# Minibinder design against YtxJ

The target is the bacterial bacillithiol system redox-active protein YtxJ.

Target sequence: MAASEASPVFLYKHSTVCPVSGAALQRLRAFLKQAPPGTPEVLMVKVIESRPVSNAIARTLGVKHESPQLILVRDRRAAWSASHHAITGDAILSALSP

Starting binder sequence: QLLASRDSIVEIENEDDFIDVLFRILAPEVRDPALRERLRRRLRRAYELAEENGVPVTLRDFRARAFDDEAFDRFRRRVLEAAAQ

A model of the two together, with the target as the first chain:
């Protein structure tokens, strides 16, 4: 039995110099504009500009670094992740479904 | 607040921001401001020890050490002893 409920969050690793990351960000923003209430907050890390944070995410969550990469943190663990062209609205909706 | 900005993405730029995110993930139920600050400081120390000594630490490990004084002291001693070799 959980002592309390933690709100899930998304961590998004973004490369400011990579067209694949630019396209993924566009899809992520489009999803968020129409996302249902209760969709987890998205926190972005720029993997070049904030390298120590990017490394810490991979180390702490145990998810191999990729960029672009979207990670769902739920129940104090990395419950799901997708990288590159797999970052789509459909994939996000599927990850949030019970 | 964040749900009201559904098309907004918040940037975390530095390790202080990341430690706040870790605290949010690990201890959302802690509401007392004094306790929150003490536990956040403990989490920062655990993170710094791991970073300085190249020790990989998972979310589960951070939680165990942030909320248990004896577990944190054991971790600190082991890391410092290993670094002395």
């Amino acid at each position: 039995m959980a002592a309390s409920e933690a709100s899930p969050v998304f961590l998004y690793k973004h490369s400011t110099v990579c067209p694949v990351s630019g396209a993924a960000l566009q899809r992520l923003r489009a999803f968020l504009k129409q996302a249902p209430p209760g969709t987890p907050e998205v926190l972005m890390v720029k993997v070049i500009e904030s390298r120590p944070v990017s490394n810490a995410i991979a180390r702490t969550l145990g998810v191999k670094h990729e960029s672009p990469q979207l990670i769902l943190v739920r129940d104090r663990r990395a419950a799901w992740s997708a990288s590159h062209h797999a970052i789509t609205g459909d994939a996000i909706l599927s990850a949030l479904s019970p | 607040q964040l749900l009201a900005s559904r098309d907004s993405i918040v940037e975390i730029e530095n390790e202080d921001d990341f430690i706040d995110v870790l605290f949010r993930i690990l201890a959302p139920e802690v509401r007392d401001p004094a306790l929150r600050e003490r536990l956040r400081r403990r989490l920062r120390r655990a993170y710094e020890l791991a970073e300085e000594n190249g020790v990989p630490v998972t979310l589960r490990d951070f939680r165990a050490r942030a909320f248990d004084d004896e577990a944190f002291d054991r971790f600190r001693r082991r890391v410092l002893e290993a670094a002395a070799q």

All structures and binding effects described here were computed, and none was measured experimentally.

## Design 1

L2E+V10L+E15Y+P56R was predicted to be neutral. On the binder's strand, V10 had made backbone hydrogen bonds with target V42 and M44 and rested against target L43; L10 kept only the M44 bond. In the first helix, Y15 extended the contact with target P52 to A56. Loop residues E2 and R56 offered little. Gains and losses may have cancelled, and the starting binder remained the parent sequence.

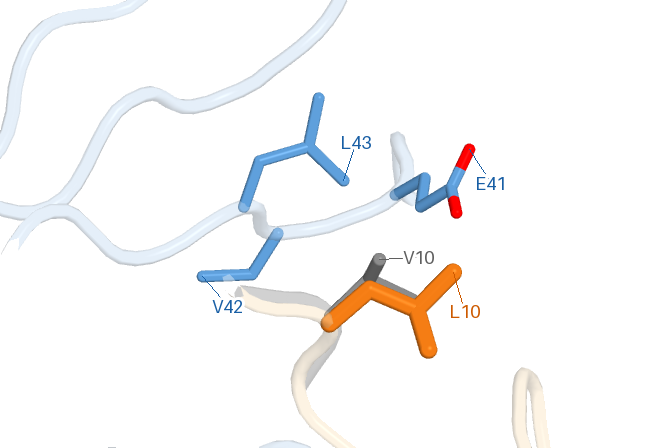
V10L near target E41, V42 and L43, with the old side chain gray, the new one orange and target residues blue. Throughout, dashed lines are the polar contacts of just the one model drawn; the text follows the consensus of the predictions, so the two can differ.

## Design 2

The calculation strongly disfavored I9V+F18Y+V21T+R63L. Shortening binder loop residue I9 gave up target L28 and L32. In the first helix, Y18 added a hydrogen bond to target T60, while T21 placed a hydroxyl against nonpolar target L43. L63 removed a positive charge beside target R76. Poorer hydrophobic burial at positions 9 and 21 was a plausible cost, though neither change was isolated.

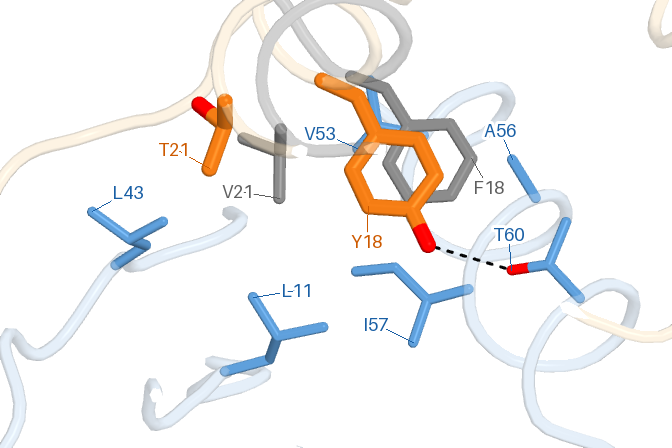
F18Y and V21T with target L43, V53, A56, I57 and T60.

## Design 3

V10F+E11Y+V57E+R63D was expected to reduce affinity sharply. On the binder's strand, F10 additionally reached target E41, and Y11 exchanged a salt bridge with target K46 for contacts with M44 and K46 and a hydrogen bond to R29. However, the binder shifted. E57 and D63 found no lasting partners, and binder L59 lost its backbone bond to target T60 and its contact with L61. Loosening this region probably outweighed the gains.

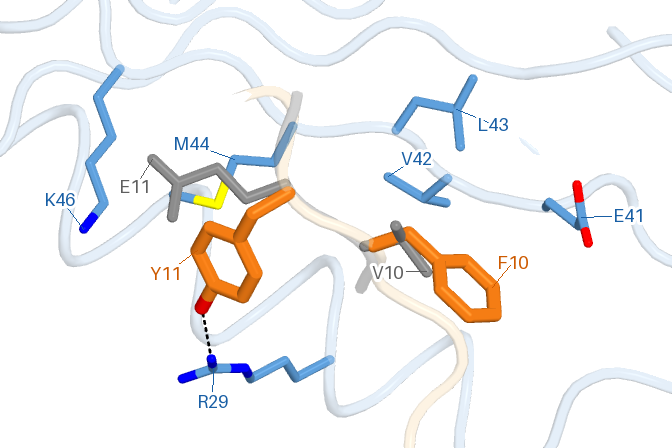
V10F and E11Y with target R29, E41, L43, M44 and K46.

## Design 4

L3I+E13K+L26Y+P56I was predicted to be deleterious. Binder K13 preserved the loop's backbone hydrogen bond to target S50, I56 settled against target R59, and I3 only grazed the target. At the end of the first helix, Y26 touched target R76 but lacked the backbone bond that L26 had made to it. Binder L59 again let go of target T60 and L61, a possible source of the penalty.

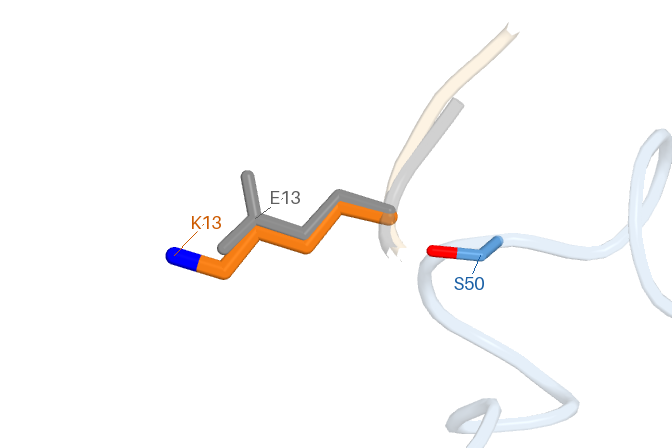
E13K beside target S50.

## Design 5

R6Q+E11Q+I12Y+L59S was heavily disfavored by the calculation, which produced no reliable binding arrangement. In the parent sequence, E11 had formed a salt bridge with target K46, I12 had nestled against target V45 and V53, and L59 had lain against target T60, L61 and R76. Removing the charge, enlarging position 12 and making position 59 small and polar could each have contributed.

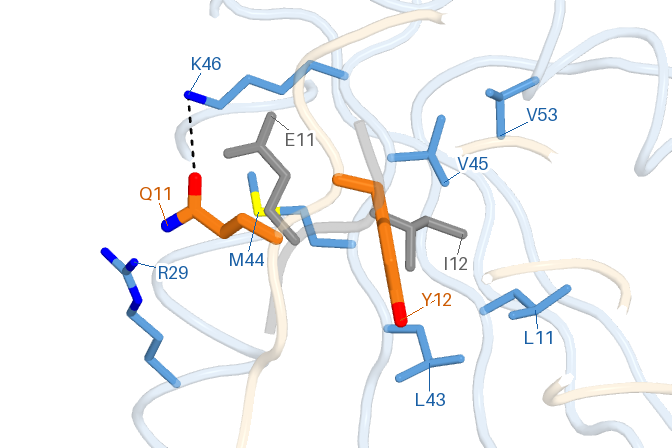
I12Y and E11Q with target M44, V45, K46 and V53.

## Design 6

V10K alone was expected to leave affinity about the same. The lysine kept the strand's backbone bond to target M44 but lost the V42 bond and the L43 contact. This suggested that the valine side chain contributed little.

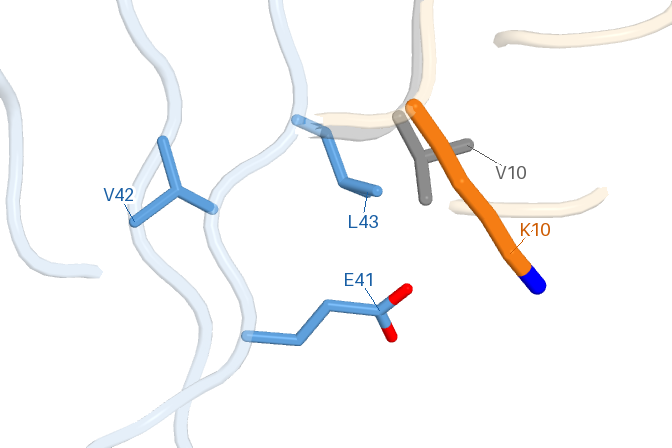
V10K near target E41, V42 and L43.

## Design 7

The prediction for V10A was also neutral. Alanine no longer reached target L43 but retained the backbone bonds to V42 and M44. Binder position 10 thus appeared to work mainly through strand pairing, which many side chains can support. The parent sequence was still the starting binder.

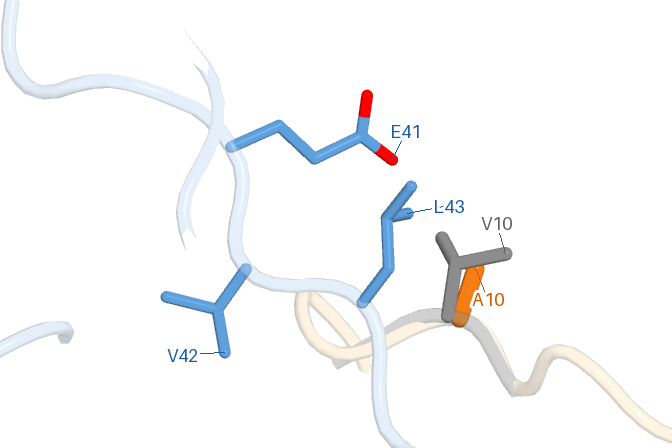
V10A near target E41, V42 and L43.

## Design 8

I9F+E11Y+E13L+F62L was expected to enhance affinity. Binder F9 kept the isoleucine's contacts with target L28, L32, V42 and M44 and added L25 and R29, apparently filling more of the hydrophobic patch between the target's helix and strand. Y11 lay along target M44 and K46, giving up the salt bridge. L13 maintained the backbone bond to target S50, while L62, in the third helix, drew back from target T60.

The larger ring at position 9 was an attractive explanation, but credit belonged to the combination, especially as E11Y had also appeared in design 3. This became the parent sequence.

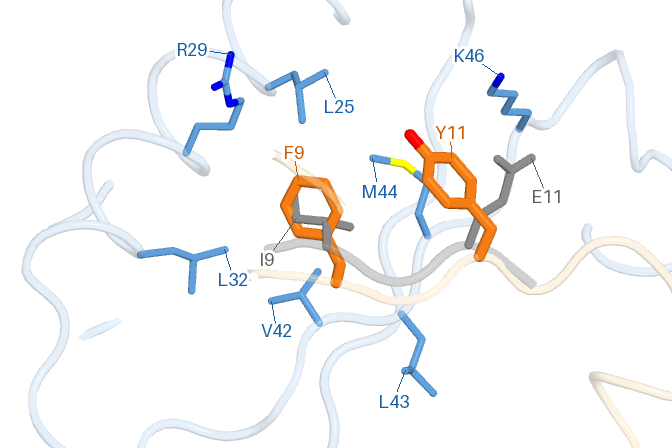
I9F and E11Y with target L25, R29, L32, V42, M44 and K46.

## Design 9

The calculation favored L13R. The binder loop made the same backbone bond to target S50, with no new side-chain contact. Elsewhere, binder F18 and V57 came against target T60, while L59 lost its packing there. Arginine may suit an exposed position better than leucine, but the contacts did not clearly explain the gain. R13 was carried forward in the new parent sequence.

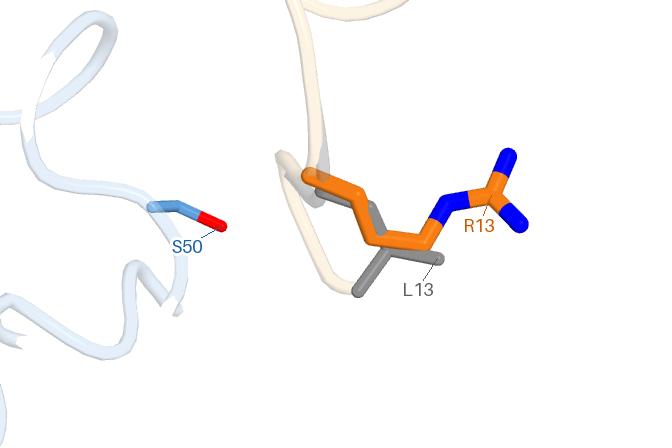
L13R beside target S50.

## Design 10

F9I+Y11E+R13E+I25A was predicted to reduce affinity. The first three changes restored starting residues: I9 lost target L25 and R29, E11 recovered the salt bridge with target K46 but left M44, and E13 kept the bond to target S50. In the first helix, A25 only brushed target V73, and V21 separated from target L43. Reduced nonpolar contact was a likely cause, although the reversions could not be separated from I25A.

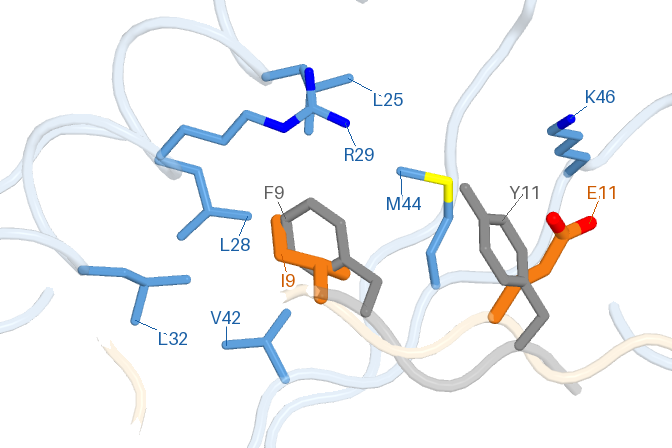
F9I and Y11E with target L25, L28, R29, M44 and K46.

## Design 11

L3T was disfavored by the calculation. Neither leucine nor threonine at this position in the binder's N-terminal loop touched the target consistently. Binder E15 gained contact with target P52 and V57 lost target T60, but these distant shifts gave no clear explanation.

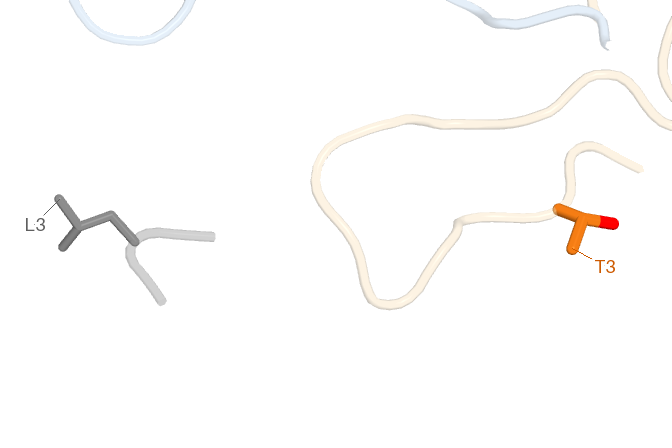
L3T, with the old binder overlaid on the new pose and no target residue close enough to draw.

## Design 12

D7A+I12P+E51Y+T58Q was predicted to be severely deleterious, and no dependable complex emerged. Binder I12 had paired with the backbone of target M44 and contacted L43, V45 and V53. Proline lacks an amide hydrogen and fits strands poorly, making I12P a leading suspect. However, E51Y also removed the second helix's salt bridge partner for target R59, and D7 had touched target R29.

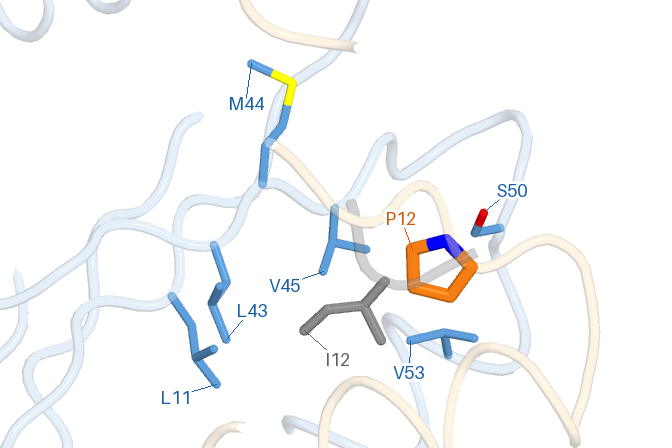
I12P with target L43, M44, V45 and V53.

## Design 13

A large loss of affinity was expected for R6E+R13K+P28I+E51R. Binder E6 gained a backbone hydrogen bond to target R29, K13 kept the one to target S50, and loop residue I28 made no stable contact. R51 replaced the salt bridge to target R59 with a like charge that scarcely reached it. That reversal plausibly hurt, as might the loss of binder L26's backbone bond to target R76.

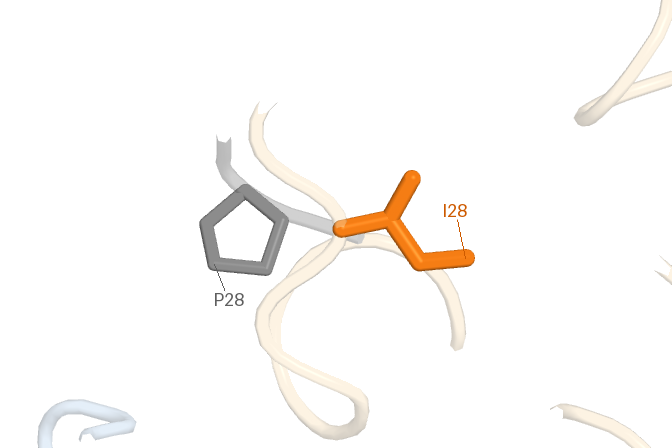
P28I, with the old binder overlaid on the new pose and no target residue near enough to show.

## Design 14

D7E+I12L+F18Y+T58N came out neutral in the calculation and was not carried forward. Binder L12 kept the strand pairing and target L43 and V45, but lost V53. Y18 retained the ring's contacts with target V53, A56, I57 and T60 and added a hydrogen bond to T60. E7 and N58 stayed peripheral. This tolerance suggested that F18Y was not the main problem in design 2.

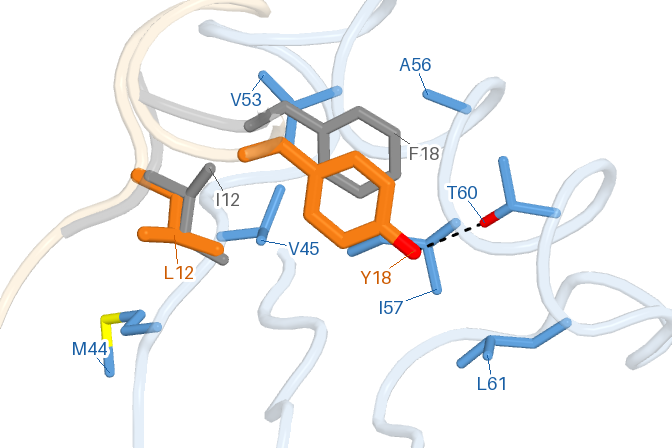
I12L and F18Y with target V45, V53, A56, I57 and T60.

## Design 15

F9D+Y11F+L59A+R63W was expected to reduce affinity greatly. Binder D9 lost all of the phenylalanine's contacts, consistent with a small charged group being unsuited to a hydrophobic patch. A59 kept its backbone bond to target T60 but no longer reached L61. F11 still lay along target M44 and K46, and W63 against target R76, so suspicion fell mainly on positions 9 and 59.

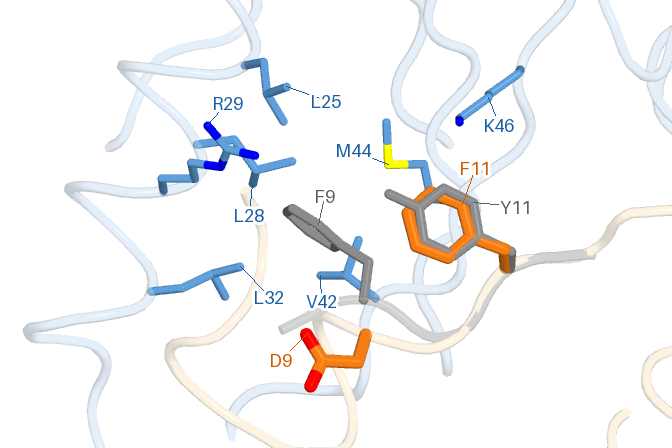
F9D and Y11F with target L25, L28, L32, V42, M44 and K46.

## Design 16

R6Y was predicted to be neutral. The tyrosine gave this previously unengaged binder loop position a contact with target R29, while binder V57 lost target T60. The added contact brought no net computed benefit, and the parent sequence was kept.

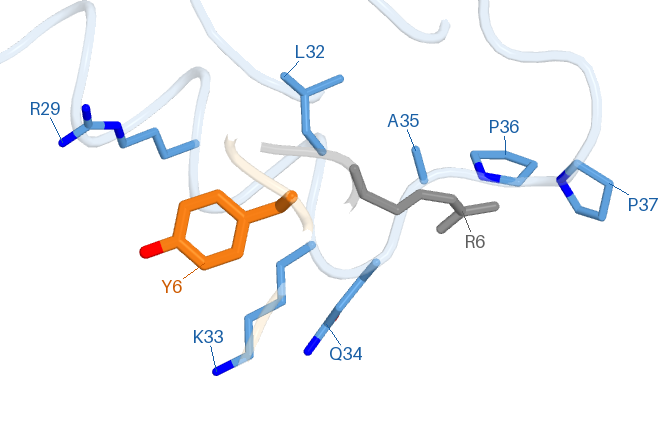
R6Y near target R29, L32 and K33.

## What the predictions favored

Design 9 was best overall. It carried I9F+E11Y+E13R+F62L relative to the starting binder and was expected to bind far better, with a confidently modelled interface.

Final binder sequence: QLLASRDSFVYIRNEDDFIDVLFRILAPEVRDPALRERLRRRLRRAYELAEENGVPVTLRDLRARAFDDEAFDRFRRRVLEAAAQ

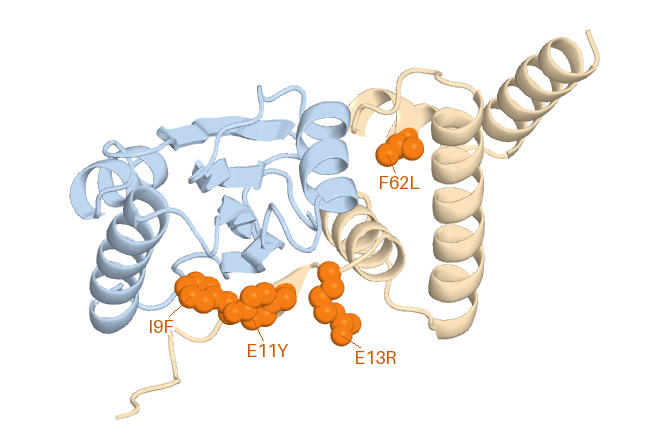
The final complex, with the target pale blue, the binder pale orange and side chains differing from the start as orange spheres.

The predictions favored a binder strand paired with target M44 through positions 10 and 12, flanked by hydrophobic side chains. The best design placed phenylalanine at position 9 against target L25, L28, L32, V42 and M44, and tyrosine at 11 along M44 and K46, although these changes were never isolated. Position 12 suited isoleucine or leucine, whereas 10 tolerated varied side chains. At 13, arginine was preferred to leucine.

In the binder's helices, favored designs kept an aromatic ring at 18 against target V53, A56 and I57, nonpolar residues at 21 and 25, and leucine at 59 beside target T60 and L61. They also retained L26's backbone bond to target R76 and E51's salt bridge with target R59.

The changes to avoid, mostly inferred from combinations, were a small or charged residue at 9, proline or tyrosine at 12, loss of the acid at 51, and a shortened side chain at 59. L3T was disfavored on its own, so even residues away from the interface could alter predicted affinity.